The target is a DUF1579 domain-containing protein from a Chthoniobacterales bacterium. Its site is a surface of β-strands and adjoining loops, addressed here by an antibody Fv. The structures and binding outcomes below are all computed, not measured.

Target sequence: MKTIPLILAALLFNSEAFAQSPSPAGSATPSPTPACDGAEFRQFDFWLGKWKVTLPQGPQVGTSEITRQAEGCAIREQWTAASGKGGLSINYYDPANRQWHQDWVGGDGTILHLHGGMKEGAMVLSDESKGSSGAPRNRITFTPMPDGKVKQEWSISKDRGQTWETSFLGVYEKQP

Starting design: VH: QVQLVQSGAEVKKPGESVKVSCKASGYTFSFYTTHWVRQAPGQGLEWMGWILLFKDLVQYNEKFKGRVTITADKSTSTAYMELSSLRSEDTAVYYCARWLSALDYWGQGTTVTVSS VL: DIQMTQSPSSLSASVGDRVTITCKASQNIGNYLAWYQQKPGKAPKLLISSANTRRSGVPSRFSGSGSGTDFTLTISSLQPEDFATYFCQQSNKGAYTFGQGTKVEIK

Predicted starting complex, target first:
């Protein structure tokens, strides 16, 4: 630890390279600022990686590969069930409405459009009610765990989001 | 109006197979796990497995692994349970049920009788 | 597999009695426990989920309590329609095992 804090570290070799003295004369061309480099765009990074997906009891039910896409503006999941069937999602933060979005397309033709954001350390994404009045809402919650796992909980509300009940629970465990 | 309607009663001989259907209505079938539970005459409830169509997931009770196959058809909102190599002790009422926190809606049951 | 043991296996009671049924899990299951009522010839009916959450339409005389390994279903004032068999079920680990059932009969 030094008198330069951890943001500080912003420093460190990063060293706050830009704060302490005049830039070297050789910095004639500023580096382009990536469009999606704000802290909000990193909120789902805990989900990046190659994962086996298991039930809490241990049987593996599939695998997911989650990768950064579009210069950091999106995160893609490629889901593969143990059957070999799959699906994919595109996940992104929209700064215009300050929400995360997920669009899921399953190999069976299922389409989901979810939105939300970080809440109490978890990524919480839900849809609007479907069908007739009082139609249930769907919610997926991704919770990073201290041991590096990610818990996925699929919940349904029958009362317009006032209460939620779990339909499915899975655990992402990192693969090498 | 959540409803699960099962196929009718079956009489089988040992060694045969049975396939029970469970047609769901009143909800988005693909997004809920559908469970199968059986009850032999005068006995308790025995969980057999579940399916979640949207992610193509299935879990079986290991007791039945190798004899039970659970499938589903999105277009008809129907789950199926097939039990092979039937024995007399497989005589039971077979239920399908929807899961939300627990088994909140049940089919009416399908009686399967295995006798020689 | 997690064994779920209910006590008692049967009991006799009168209308108006307070009835308590216990369910013991062989391992910690958190609050992943449900209670069902079953009458002869009928499918089970869900009463309680998550150990203590009464389902919509279930009378307030039914309550659930406990966590971990020890769980209780209480009927505070037994009614004629409550004579049935009651089952617990765990959903935390392995097969989603049921208890063996508790038959509540007229005394």
């Amino acid at each position: 630890m030094k008198t330069i804090p951890l943001i500080l570290a912003a420093l460190l070799f990063n060293s706050e390279a830009f704060a302490q003295s005049p830039s070297p004369a050789g910095s004639a061309t500023p580096s382009p600022t990536p469009a999606c480099d704000g802290a909000e765009f990193r909120q789902f990074d805990f989900w990046l990686g190659k994962w086996k997906v298991t039930l809490p009891q241990g049987p593996q039910v599939g695998t997911s590969e989650i990768t950064r896409q579009a210069e950091g503006c999106a995160i893609r999941e490629q889901w593969t069930a143990a059957s070999g069937k799959g699906g994919l999602s595109i996940n992104y933060y929209d700064p215009a409405n300050r929400q995360w979005h997920q669009d899921w397309v399953g190999g069976d033709g299922t389409i989901l459009h979810l939105h939300g954001g970080m809440k109490e350390g978890a990524m919480v994404l839900s849809d609007e009610s479907k069908g007739s009045s009082g139609a249930p809402r769907n919610r997926i919650t991704f919770t990073p765990m201290p041991d590096g796992k990610v818990k996925q909980e699929w919940s349904i509300s029958k009362d317009r989001g006032q209460t939620w009940e779990t339909s499915f629970l899975g655990v992402y465990e990192k693969q090498p | 109006q959540v409803q699960l309607v099962q196929s009718g009663a079956e009489v089988k001989k040992p060694g045969e197979s049975v396939k029970v259907s469970c047609k769901a209505s009143g909800y988005t079938f693909s997004f809920y796990t559908t469970h199968w539970v059986r009850q032999a005459p005068g006995q308790g409830l025995e969980w057999m497995g579940w399916i979640l169509l949207f992610k193509d997931l299935v879990q079986y009770n290991e007791k039945f692994k190798g004899r039970v196959t659970i499938t589903a058809d999105k277009s008809t909102s129907t789950a199926y349970m097939e039990l092979s190599s039937l024995r007399s002790e497989d005589t039971a009422v077979y239920y399908c049920a929807r899961w939300l926190s627990a088994l909140d809606y049940w089919g009416q049951g399908t009686t399967v009788t295995v006798s020689s | 597999d997690i064994q779920m043991t209910q006590s008692p296996s049967s009991l006799s009671a009168s209308v108006g009695d307070r009835v308590t049924i216990t369910c013991k899990a062989s391992q910690n299951i958190g609050n992943y426990l449900a209670w069902y009522q079953q009458k002869p010839g009928k499918a089970p009916k869900l009463l309680i989920s998550s150990a203590n959450t009464r389902r919509s339409g279930v009378p307030s005389r039914f309550s659930g309590s406990g966590s971990g390994t020890d769980f209780t279903l209480t009927i505070s004032s037994l009614q004629p329609e409550d004579f049935a068999t009651y089952f617990c079920q765990q959903s935390n680990k392995g097969a989603y095992t049921f208890g063996q059932g508790t038959k509540v009969e007229i005394k």

Binder residues are marked HC (heavy chain) or LC (light chain), and unmarked residues belong to the target. Numbering is sequential along each chain and follows no antibody scheme. Each round is compared with the baseline, the best design up to that point.

Round 1 makes the changes HC K55M/LC Y32Q. The lysine, in CDR-H2, lies against W79, forms a backbone hydrogen bond with it and also bonds to Q152; the tyrosine only grazes L169. Predicted binding is improved, and the pair enters the baseline. The methionine keeps both W79 interactions without the Q152 bond, while the glutamine has no lasting contact. An uncharged side chain may suit these aromatic surroundings better, although neither change is tested alone.

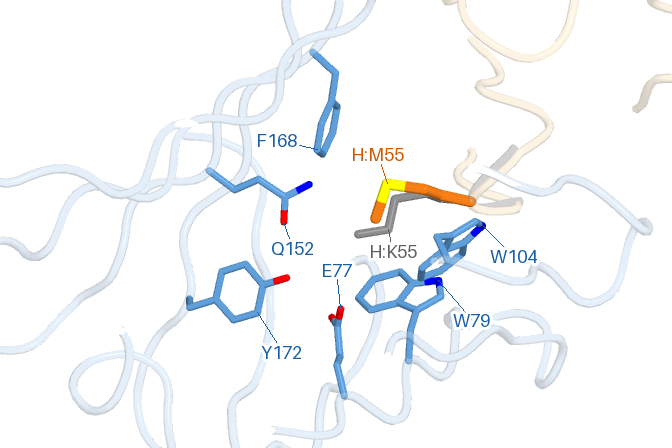
HC K55M near target W79, Q152 and F168, with the old side chain gray, the new one orange and target residues blue. In every panel, a dashed line is a polar contact in that particular model; the text counts only contacts that most of the models share.

Round 2 tries HC M55F/L100F. The methionine rests on W79, and the CDR-H3 leucine contacts I156, K158, E165 and S167. The variant is predicted to bind far worse and is dropped. No reliable placement on the target emerges, possibly because one or both rigid rings exceed the available space.

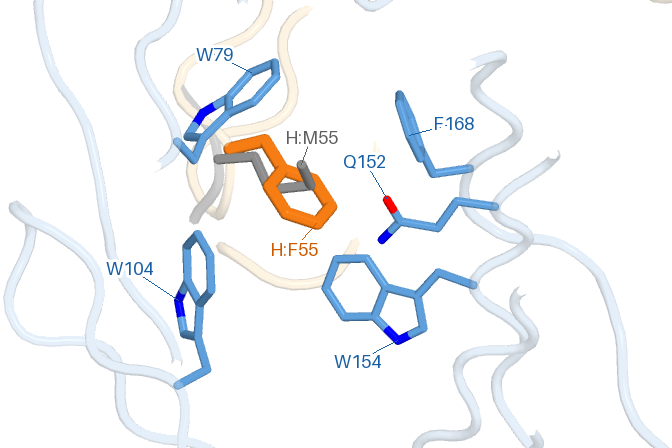
HC M55F beside target W79, W104 and F168.

In round 3, HC F31I/R98K replaces a CDR-H1 phenylalanine that sits against T110, L112, N138 and W154, along with an arginine near the like-charged K158. These changes are expected to hurt, so the baseline stands. The isoleucine makes only glancing contacts and the lysine no steady ones. HC S30 takes over from HC K74 in bonding to T110, and LC Y96 gains a bond to Q57. A shorter, branched side chain probably cannot cover the patch that the ring spans.

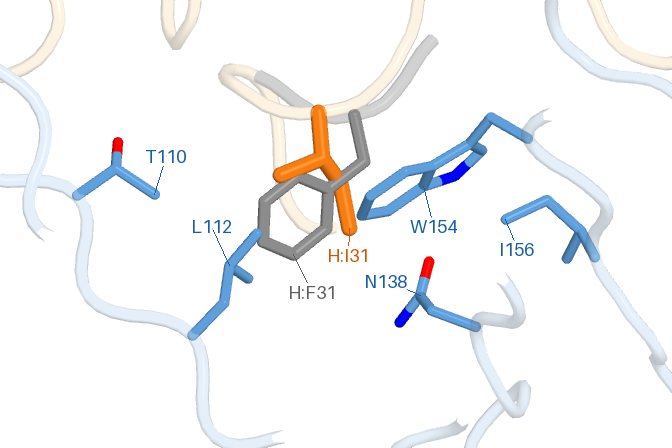
HC F31I among target T110, L112, N138 and W154.

Round 4 introduces HC Y32I/L52T, where the tyrosine leans on I156 and the leucine on F168. Predicted binding is greatly reduced, and neither change is kept. The isoleucine merely brushes I156 and S167, and the threonine loses hold of F168. Thinning these hydrophobic contacts likely costs more than a new salt bridge from HC D104 to K158 returns.

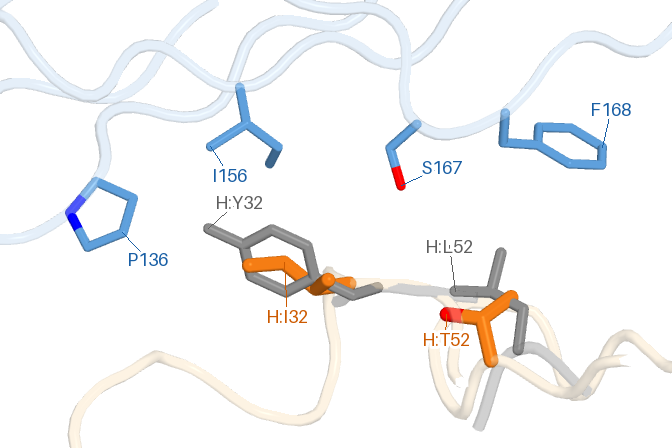
HC Y32I/L52T with target I156, S167 and F168.

Round 5 alters CDR-H3 with HC L100Q/D104R. The leucine lies across I156, K158, E165 and S167, while the aspartate just reaches K158. The pair is predicted to destabilize the complex severely and is discarded. The binding geometry is uncertain, but lost nonpolar packing and an added positive charge near K158 are both plausible causes.

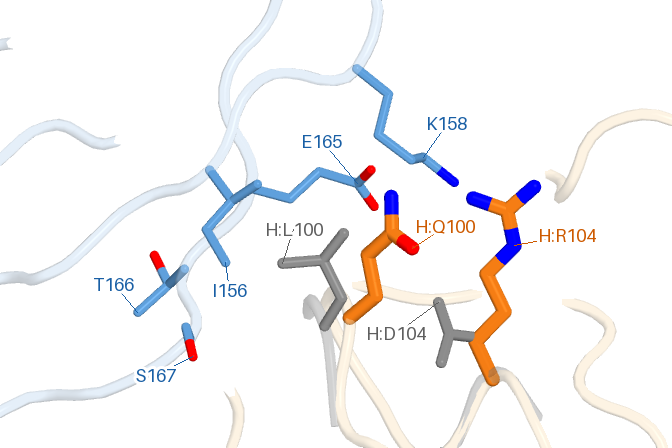
HC L100Q/D104R overlaid on the baseline pose, near target I156, K158 and E165.

Round 6 tests HC L52R/S101Y. The leucine contacts F168; the serine hydrogen-bonds to E165 and pairs its backbone with that of T166. This design is predicted to bind much worse, leaving the baseline in place. It has no dependable pose to inspect. Arginine may bury a charge against F168, and tyrosine may crowd the close approach to the T166 strand.

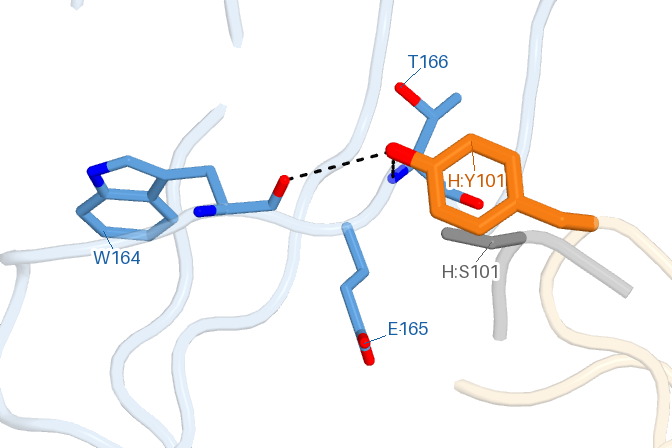
HC S101Y alongside target W164, E165 and T166.

Round 7 applies HC F31M/S101E to the ring over L112 and W154 and the serine bonded to E165. The combination is expected to hurt badly and is set aside. Its contacts cannot be assigned with confidence. Glutamate would probably repel E165, and methionine lacks the flat face of phenylalanine.

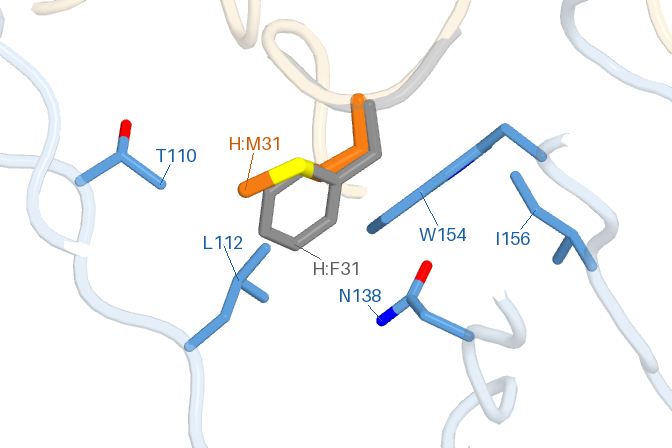
HC F31M overlaid on the baseline pose, with target T110, L112 and W154.

In round 8, the changes are HC D56G/W99F. The aspartate hydrogen-bonds to S83 and touches K85, while the tryptophan bonds to the T166 backbone and rests on S167. Predicted binding is greatly improved, and both are carried forward. The glycine holds S83 through a backbone hydrogen bond, and the phenylalanine only skims T166 and S167. Elsewhere, LC Q27 bonds to Q57, LC K93 meets P56, and LC G94 pairs backbones with P56. The smaller residues may let the Fv settle with its light chain nearer that loop, but their contributions cannot be separated.

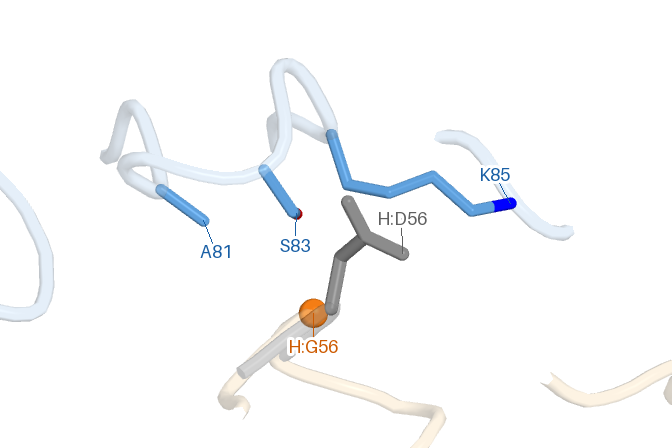
HC D56G next to target A81, S83 and K85.

Round 9 examines HC F99Q/LC K93N. The phenylalanine is in light contact with T166 and S167, and the CDR-L3 lysine lies along P56 and Q57. The variant is predicted to bind worse and is not retained. The glutamine finds no steady partner, the asparagine bonds to the L169 backbone, and LC N92 bonds to Q57. However, backbone bonds from HC F31 to W154 and HC T33 to S167 disappear, as does packing between HC W50 and F168. The new light-chain contacts seem a poor trade for these.

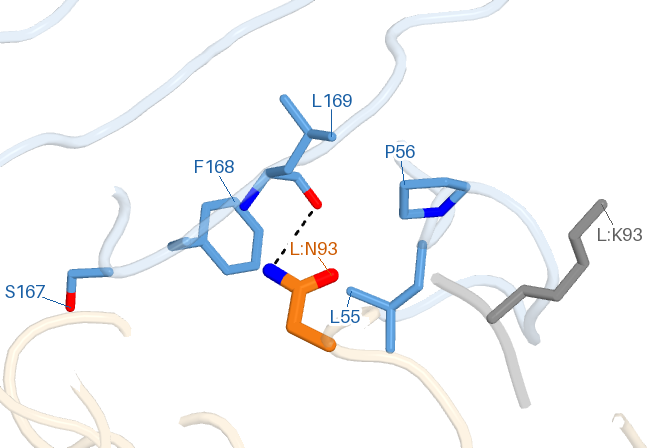
LC K93N near target P56 and L169, with the baseline binder overlaid on the variant's pose.

Round 10 brings HC L53P/LC N92F to residues that scarcely reach D108 and P56, respectively. Predicted binding is reduced, and the baseline holds. The proline stays marginal at D108, and the phenylalanine grazes Q57. The light-chain contacts gained in round 8 are lost, which suggests that even peripheral residues can influence how neighboring loops sit.

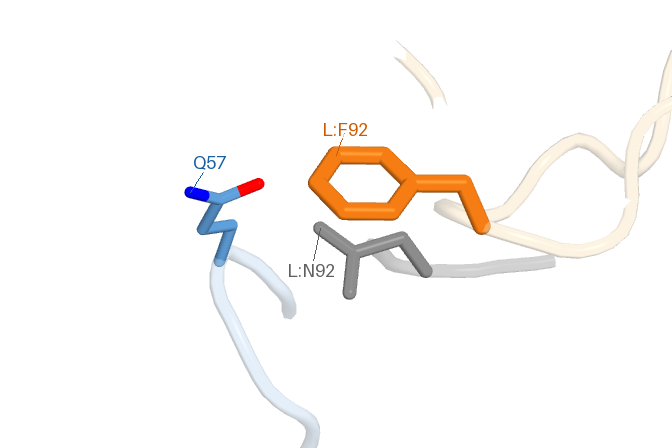
LC N92F beside target Q57.

Round 11 combines HC L57Y/L100A. The first leucine nestles among V61, W79 and F168, and the second covers I156, K158, E165 and S167. The changes are predicted to destabilize the complex and are not adopted. The Fv takes a different pose, with the tyrosine bonding to W79 and touching A81 and S83, and the alanine now against Q57. Added bulk at one position, lost packing at the other, or both may drive the shift.

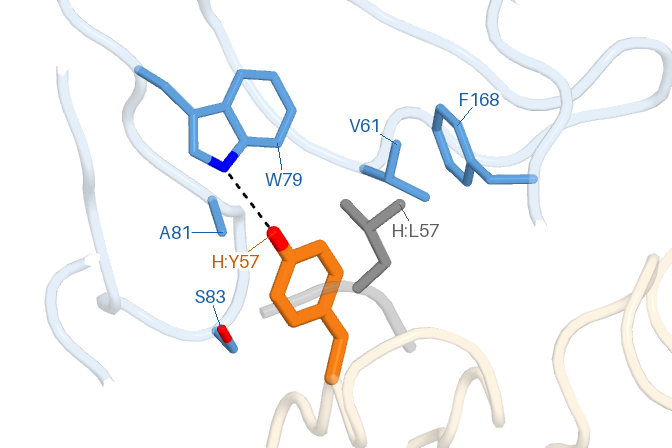
HC L57Y among target V61, W79, A81 and S83.

In round 12, HC F31Q/S101T exchanges the ring on T110, L112, N138 and W154 and the serine that engages E165 and T166. Predicted binding is sharply reduced, so the baseline remains. No trustworthy arrangement of the complex results. Glutamine is probably a poor substitute on L112 and W154, and the extra methyl of threonine might disturb the backbone pairing.

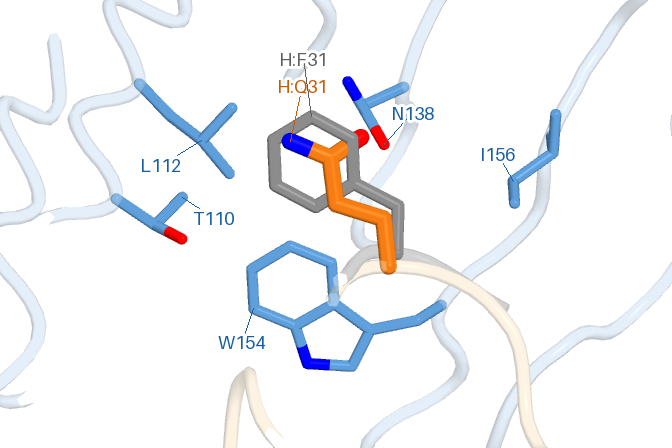
HC F31Q with target L112, N138 and W154.

Round 13 makes HC M55L/L57I, at the methionine on W79 and the leucine touching V61, W79 and F168. Predicted binding is essentially unchanged, and the existing baseline is kept. The new leucine preserves the backbone bond to W79 but lies against W104 and F168, while the isoleucine retains its predecessor's partners. This hydrophobic region appears to accept aliphatic side chains of similar size.

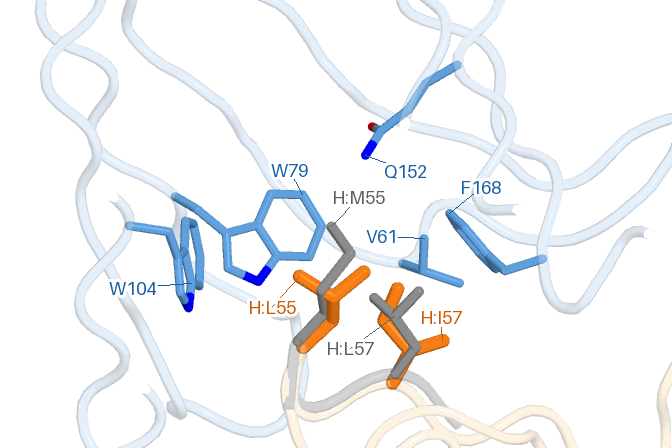
HC M55L/L57I near target V61, W79, W104 and F168.

Round 14 tests HC Q59K/LC R55T. The glutamine contacts target L55 and P59; the CDR-L2 arginine forms a salt bridge with E165 while lying near K158. The pair is expected to hurt considerably and is rejected. The lysine still touches target L55, but the threonine has no stable contact, and HC T33 and HC L100 lose interactions with S167. Removal of the salt bridge is a likely cause, though the new charge beside a leucine could contribute.

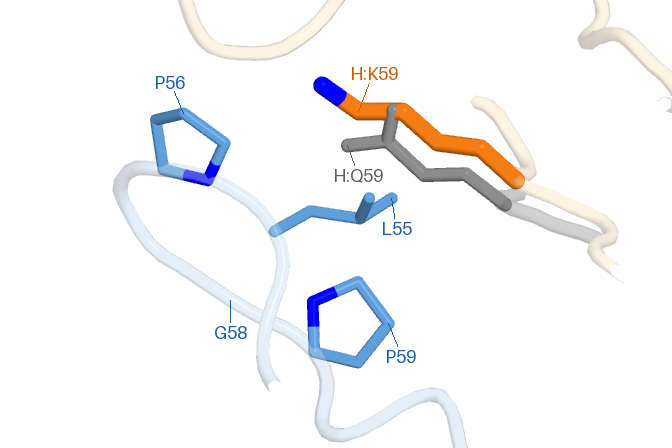
HC Q59K beside target L55, P56 and P59.

Round 15 introduces HC L57I/LC G94I. The leucine sits among V61, W79 and F168, and the CDR-L3 glycine shares a backbone hydrogen bond with P56. The design is predicted to bind better and becomes the baseline. HC I57 keeps the same partners, while LC I94 gives up the P56 bond and packs against P59. HC L53 gains contact with D108 and HC K74 with T110, and HC Q59 moves from target L55 to V61. Bonds from HC T33 to S167 and LC Q27 to Q57 are lost. New nonpolar contact at P59 may explain the gain, but neither change is isolated.

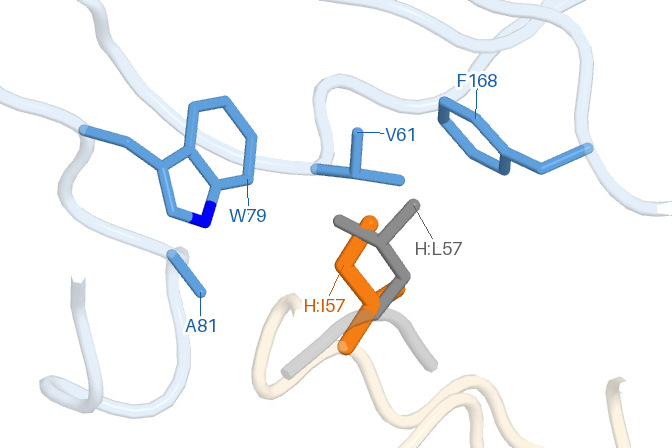
HC L57I among target V61, W79 and F168.

Round 16 tries HC F54N/S101T. The CDR-H2 phenylalanine lies against W104, T110, L112 and W154, and the serine bonds to E165 and T166. The variant is predicted to bind far worse and is not carried forward. It cannot be placed reliably on the target. A small amide probably leaves the hydrophobic patch poorly covered, although the threonine, also present in round 12, may be responsible too.

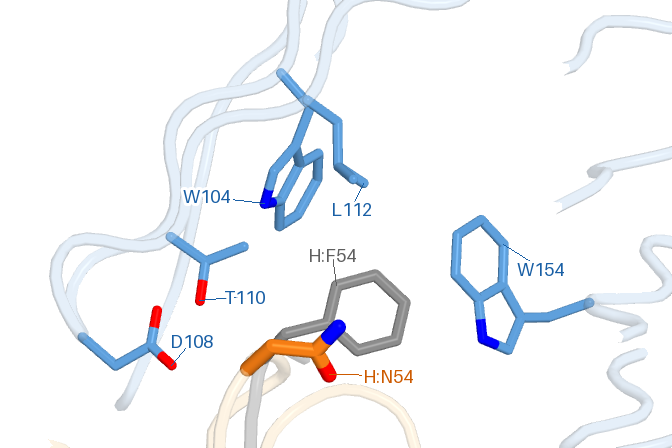
HC F54N overlaid on the baseline pose, with target W104, L112 and W154.

The best design overall is that of round 15, carrying HC K55M/D56G/L57I/W99F and LC Y32Q/G94I. It is predicted to bind far better than the starting design, and its interface is modelled with confidence.

Final design: VH: QVQLVQSGAEVKKPGESVKVSCKASGYTFSFYTTHWVRQAPGQGLEWMGWILLFMGIVQYNEKFKGRVTITADKSTSTAYMELSSLRSEDTAVYYCARFLSALDYWGQGTTVTVSS VL: DIQMTQSPSSLSASVGDRVTITCKASQNIGNQLAWYQQKPGKAPKLLISSANTRRSGVPSRFSGSGSGTDFTLTISSLQPEDFATYFCQQSNKIAYTFGQGTKVEIK

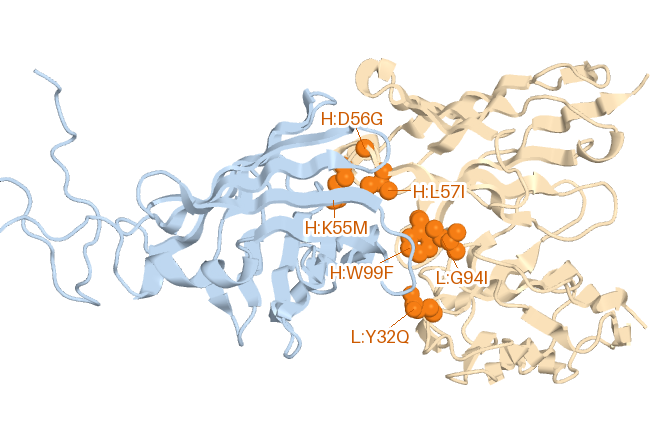
The final complex, with the target pale blue, the binder pale orange and side chains that differ from the start as orange spheres.

Against this target, the predictions favor a largely hydrophobic heavy-chain surface laid across the strands. Aromatic rings at HC 31 and HC 54 cover the patch around L112 and W154, HC Y32 and HC L100 cover I156, and HC W50 and HC L52 meet F168. Around W79, medium-sized nonpolar residues fit best: methionine or leucine at HC 55, and leucine or isoleucine at HC 57. At the polar edge, the favored designs keep a small hydrogen-bonding serine at HC 101 and an arginine at LC 55, both engaging E165. They also pair glycine at HC 56 with phenylalanine at HC 99, and the best places isoleucine at LC 94 against P59.

The predictions disfavor designs that remove the rings at HC 31 or HC 54, put polar residues at HC 52 or HC 100, enlarge HC 101, or give up the E165 salt bridge. Aromatic replacements at HC 55, HC 57 and HC 100 also fare poorly. Because every round changes two residues together, these preferences for individual positions remain inferences.